Side-chain edits in a minibinder against a DUF6194 protein

The target was a DUF6194 domain-containing protein from Actinomycetes.

Target sequence: MDVTEIRRHIVDTLPGTDVLEAAGDLFFVHDPDRDLPDARRIPWATIVTSNAYDDGSDLDRPGVFRLNVGLTKDEFARRFPAGGEHDPTALDVLLPHPTYGDRYWACVLNPDTTWPEVRDLLARGHARAVRRHAAAAARREASRGATGRVPEVEGGTRPTTSG

Starting binder sequence: SLAEELQKKFLEILKKAVEKYKSPAAESAGNKYYSEFLKLDPSKMTDEELIAKFEELAKKAKEAVEEAFKYINQ

All structures and effects here are computed predictions, and none was confirmed by experiment.

Trial 1. The edit was A to W at position 29, in the binder's second helix. Due to it, the predicted interaction was reinforced. Alanine had made no consistent contact, whereas tryptophan reached target D38. The binder also shifted, so that its N31 gained a hydrogen bond to target D25 and its K32 stopped resting against D38. The larger ring probably filled empty space, though the shift may have contributed. W29 entered the baseline.

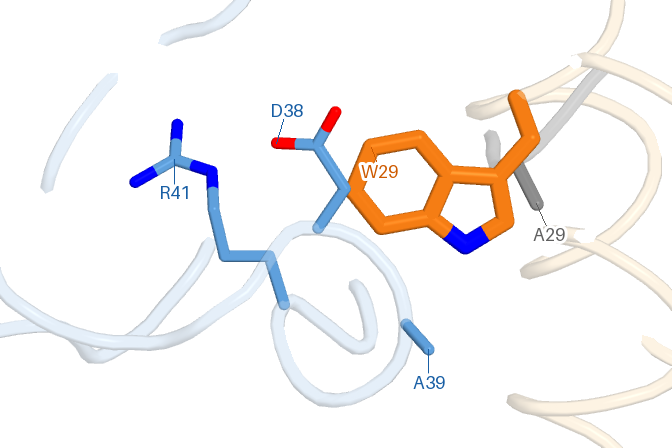
A to W at position 29 beside target D38, A39 and R41, with the old side chain gray, the new one orange and target residues blue. Dashes in these pictures mark polar contacts in a single prediction; the text counts only contacts that most of the models share.

Trial 2. S to A at loop position 23 came with E to D at position 27 in helix 2. The pair appeared detrimental to predicted binding and was dropped. Binder S23 had grazed target Y100, while E27 had lain against target F27 and Y53 and hydrogen-bonded to Y100. Aspartate may be too short for that job, but the variant could not be placed reliably, and neither edit can be singled out.

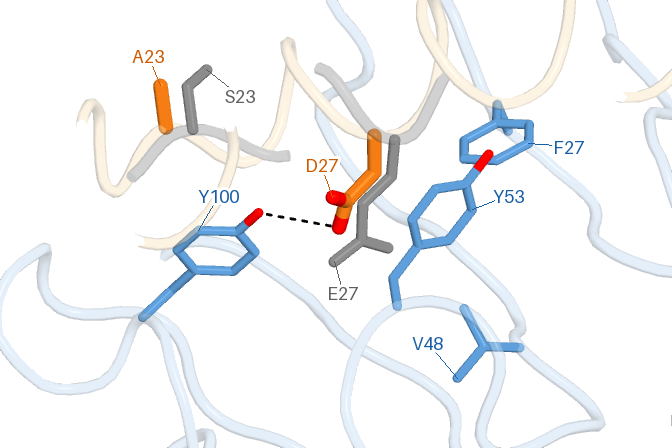
E to D at position 27 and S to A at position 23, with target F27, V48, Y53 and Y100.

Trial 3. A to K at position 64, in helix 3, rendered the binder neither more nor less potent in the prediction. Alanine had had no stable partner, and lysine only brushed target D38 in a shifted pose. The opposite charges formed no salt bridge, which may explain why little changed. The baseline kept alanine.

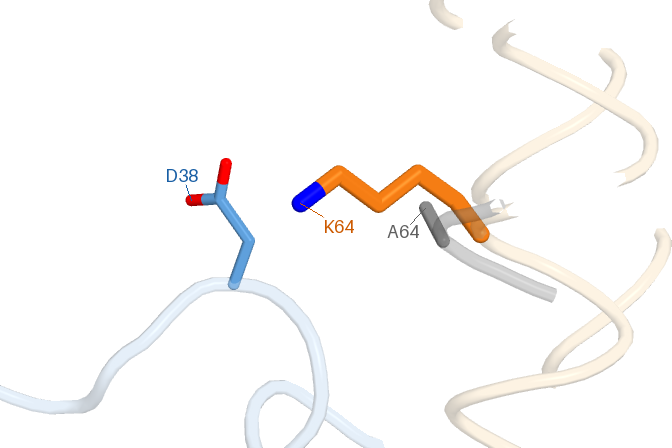
A to K at position 64, with target D38.

Trial 4. S to W at position 28 and S to V at position 35, both in helix 2, left the design a stronger predicted binder. Binder S28 had touched target F27 and P43; tryptophan covered L20, A22 and F27 and hydrogen-bonded to D38. Valine kept serine's contact with target A22 and added A23. Binder W29 also gained a hydrogen bond to target D38 and contact with P43. Burying more nonpolar surface plausibly helped, though the credit belongs to the pair. Both edits joined the baseline.

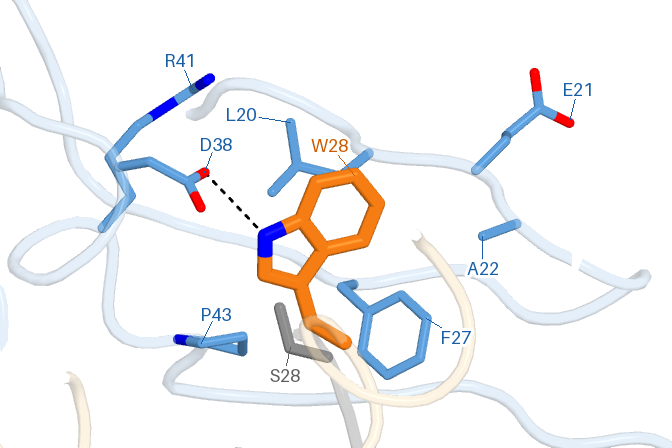
S to W at position 28, with target L20, A22, F27, D38 and P43.

Trial 5. Due to L to K at position 11, in helix 1, the modelled interaction was severely undermined. Leucine had only skimmed target A52, and lysine found no lasting partner. Binder K15 lost contact with target Y53 and binder W28 lost its bond to D38, although binder K22 gained a salt bridge to target D102. Leucine may have supported the binder's own helix packing, which a charge would disturb. The edit was discarded.

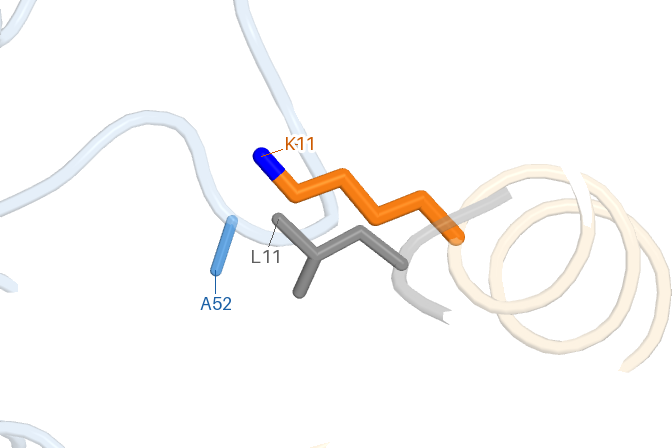
L to K at position 11, with target A52.

Trial 6. N to L at position 31 and K to E at position 32, in helix 2, appeared highly detrimental to predicted binding. Binder N31 had hydrogen-bonded to target D25, Y53 and the A22 backbone; leucine sat against A22, F27 and Y53 without those bonds. At position 32, a salt bridge to target D38 became a close approach of two negative charges. Either change could have been costly, and neither was kept.

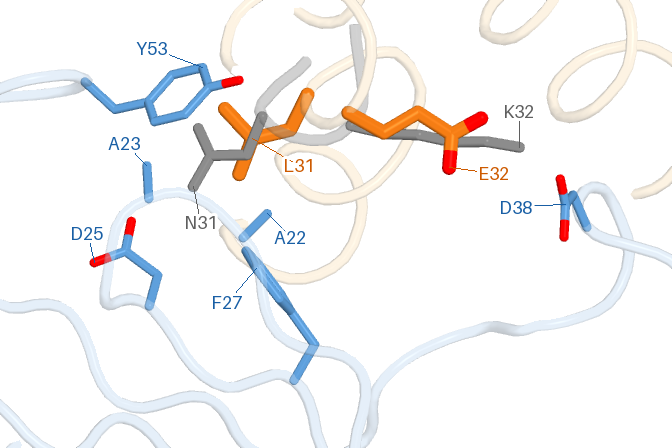
N to L at position 31 and K to E at position 32, with target A22, D25, F27, D38 and Y53.

Trial 7. P to W at position 24, at the start of helix 2, rendered the binder much less potent in the prediction. Proline had nestled against target Y100 and W105, and the variant had no dependable bound pose. Tryptophan may have been too bulky there, and proline also suits a helix's first turn. The baseline stood.

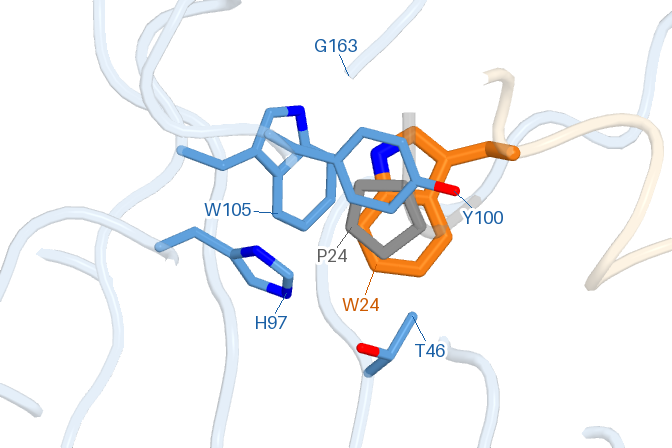
P to W at position 24, with target T46, H97, Y100 and W105.

Trial 8. P to I at position 24, with E to H at position 67 in helix 3, left the design a far weaker predicted binder. Binder E67 had been only in glancing contact with target A39, so losing proline's fit against the target's aromatic rings was the likelier cause. Still, the edits came together and gave no trustworthy pose to inspect. Both were dropped.

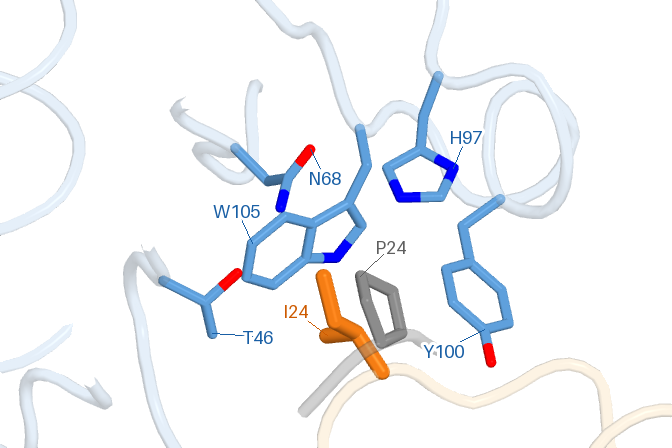
P to I at position 24, with target T46, N68, H97, Y100 and W105.

Trial 9. Due to P to I at position 24 alone, the predicted interaction was badly undermined, again without a reliable pose. This edit therefore sufficed for a loss like that in trial 8. Hydrophobicity alone apparently could not replace proline against target Y100 and W105, and P24 stayed.

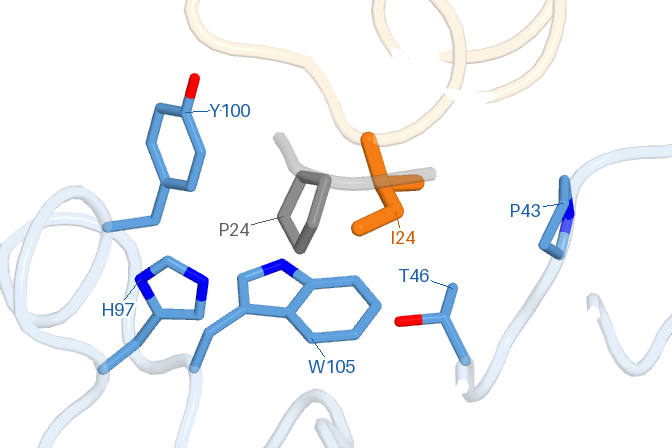
P to I at position 24, laid onto the earlier design's pose, with target P43, T46, H97, Y100 and W105.

Trial 10. N to D at position 31 appeared inconsequential for predicted binding. Aspartate gave up the hydrogen bonds to target A22 and D25 and put its charge near D25, but kept the bonds to Y53 and added contact with F27. This suggests that trial 6 suffered more from losing the Y53 bonds, or from reversing the charge at binder position 32, than from losing the other bonds. The baseline retained N31.

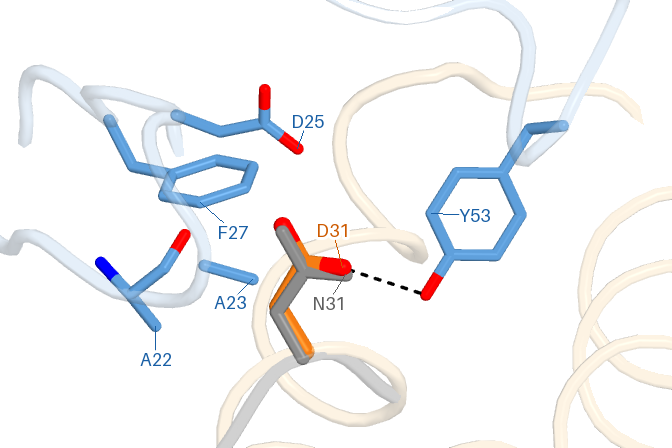
N to D at position 31, with target A22, A23, D25, F27 and Y53.

Trial 11. S to K at position 23 and E to D at position 27 rendered the binder far less potent as modelled. Binder S23 had lightly touched target Y100 and W105, and E27 had leaned on target F27 and Y53; the variant's placement was uncertain. Sharing D27 with trial 2 made the shorter acid a suspect, but both trials also removed S23. Neither edit was adopted.

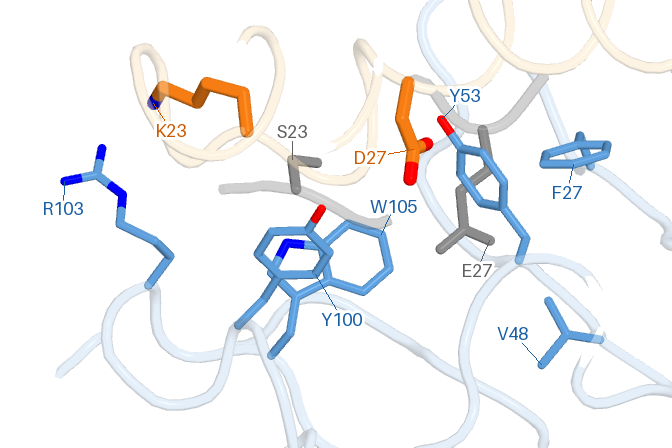
E to D at position 27 and S to K at position 23, with target F27, Y53, Y100, R103 and W105.

Trial 12. W to I at position 29 left the design a much weaker predicted binder. In the baseline, tryptophan had spread across target D38, A39, R41, I42 and P43 and hydrogen-bonded to D38. Isoleucine scarcely reached D38 and A39, and binder W28 lost its own bond to D38. The site seemed to need the indole's reach, and perhaps its hydrogen-bond donor, so W29 remained.

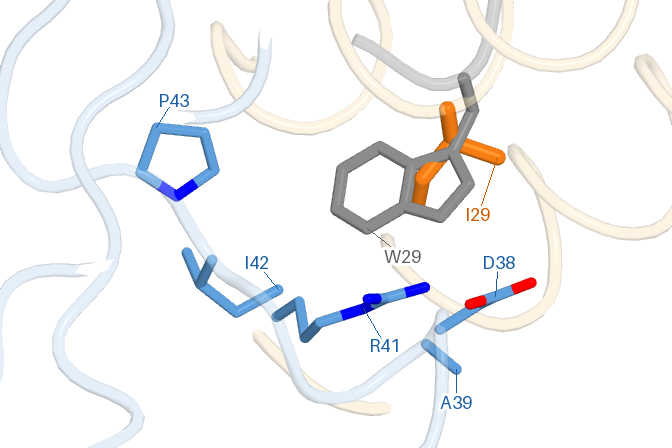
W to I at position 29, with target D38, A39, R41, I42 and P43.

Trial 13. Due to P to M at position 24, the computed interaction was heavily undermined. Even flexible methionine gave no credible pose when it replaced the proline beside target Y100 and W105. Taken with tryptophan and isoleucine, this pointed to proline's compact shape or backbone constraint. The baseline was unchanged.

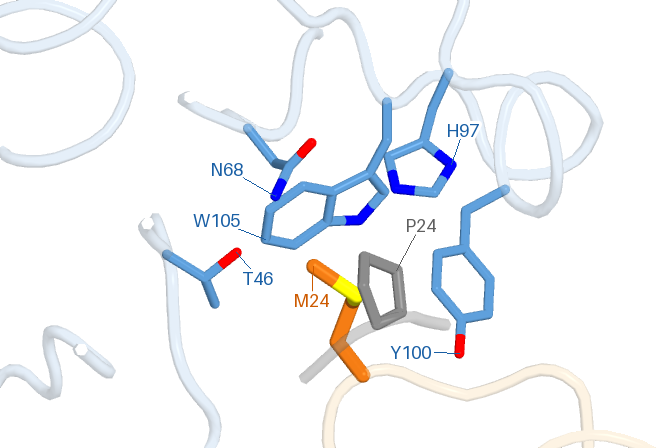
P to M at position 24, with target T46, N68, H97, Y100 and W105.

Trial 14. A to K at position 64 was tried again, now alongside W28 and V35, and appeared greatly beneficial to predicted binding. Where alanine had made no regular contact, lysine lay against target D38 and formed a salt bridge. Binder K15 also gained a salt bridge to target D55, contact with A52 and a hydrogen bond to the N51 backbone, while binder P24 lost contact with Y100. Given the neutral result in trial 3, the intervening edits may have seated the binder so that lysine could reach. K64 joined the baseline.

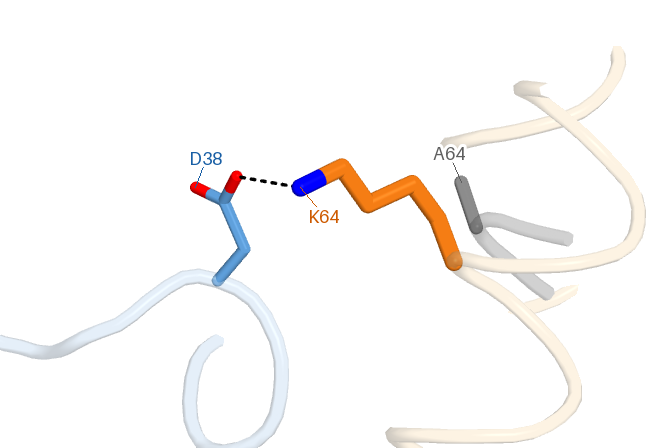
A to K at position 64, with target D38.

Trial 15. E to P at position 27 rendered the binder much less potent in the prediction. Glutamate had contacted target F27, Y53 and Y100, with a hydrogen bond to Y100; proline kept only Y53. The pose moved, and binder K15 lost its hold on target N51, A52 and D55. Proline lacks glutamate's reach and may also have distorted helix 2. It was not kept.

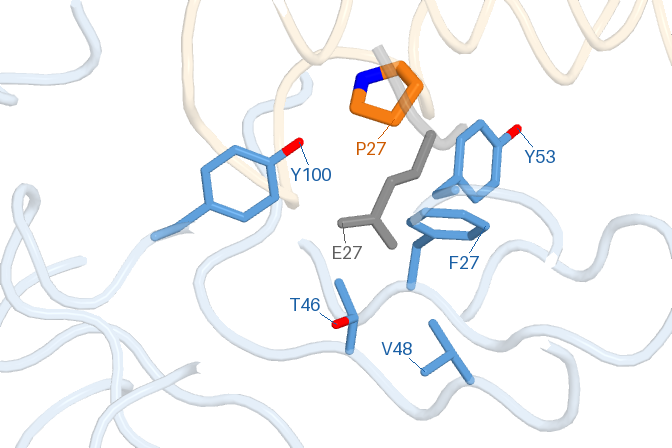
E to P at position 27, with target F27, T46, V48, Y53 and Y100.

Trial 16. L to F at position 14, in helix 1, and K to Y at loop position 22 left the design a far weaker predicted binder. Phenylalanine met target Y53 as leucine had. Tyrosine rested on target R103, giving up lysine's contact with Y100 and salt bridge to D102. Binder K15 again lost target N51, A52 and D55. Lost charge pairing or added bulk next to K15 could be responsible, and both edits were dropped.

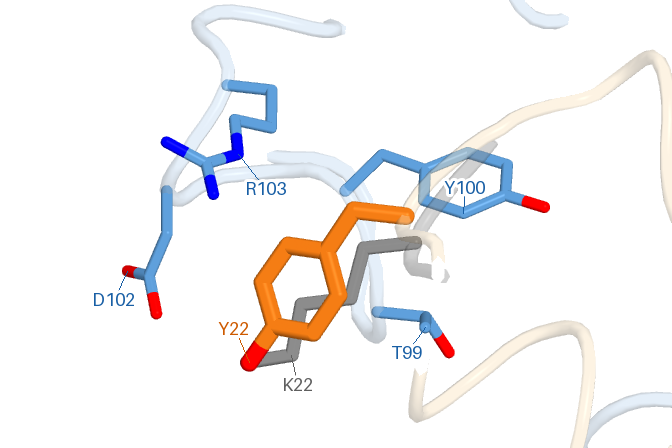
K to Y at position 22, with target T99, Y100, D102 and R103.

Trial 17. Due to E to W at position 27, the predicted interaction was sharply undermined. Tryptophan kept contact with target F27 and Y53 and hydrogen-bonded to D25, but no longer engaged Y100. Binder K15 lost its bonds to target N51 and D55, and binder W28 lost contact with A22. The large ring probably disturbed the surrounding fit, and E27 stayed.

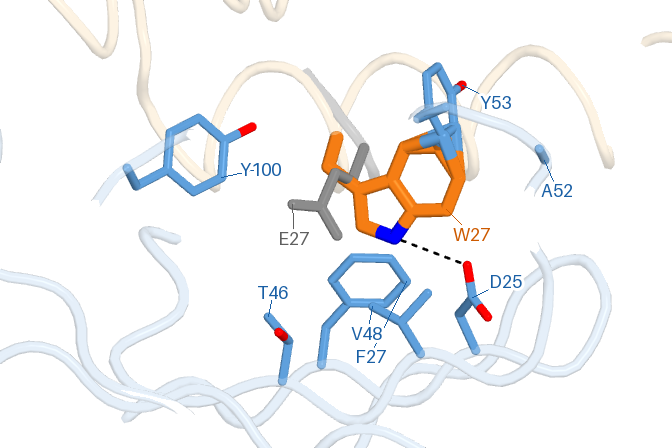
E to W at position 27, with target D25, F27, Y53 and Y100.

The best design came from trial 14 and was predicted to bind far better than the start. It carried S to W at position 28, A to W at position 29, S to V at position 35 and A to K at position 64.

Final sequence: SLAEELQKKFLEILKKAVEKYKSPAAEWWGNKYYVEFLKLDPSKMTDEELIAKFEELAKKAKEKVEEAFKYINQ

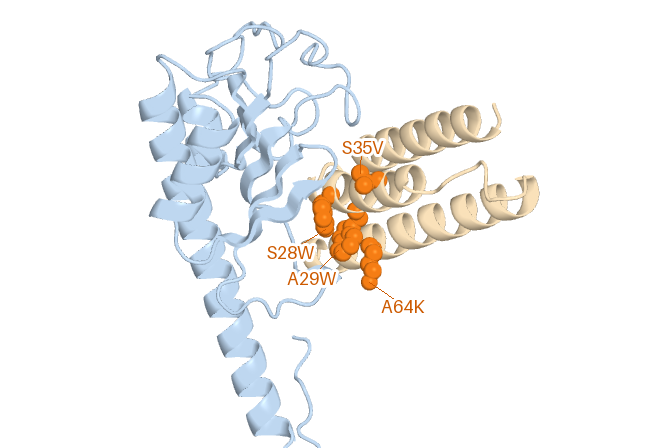
The whole final complex, with the target pale blue, the binder pale orange and side chains that differ from the start as orange spheres.

The predictions favored a binder whose second helix carried broad nonpolar contacts: W29 against target D38, and W28 with V35, tested only as a pair, over target L20, A22, A23 and F27. They also favored proline at position 24 beside target W105, glutamate at 27 among target F27, Y53 and Y100, and asparagine or aspartate at 31 to hydrogen-bond with target Y53. Around that helix, binder lysines 15, 22 and 64 paired with target D55, D102 and D38 respectively, although K64 helped only once W28 and V35 were present.

The predictions disfavored larger hydrophobic residues at binder position 24, proline or tryptophan at 27, isoleucine at 29 and lysine at 11. Aspartate at 27, leucine at 31, glutamate at 32, phenylalanine at 14, tyrosine at 22 and replacements for S23 also deserve caution, though each was seen only in a paired edit.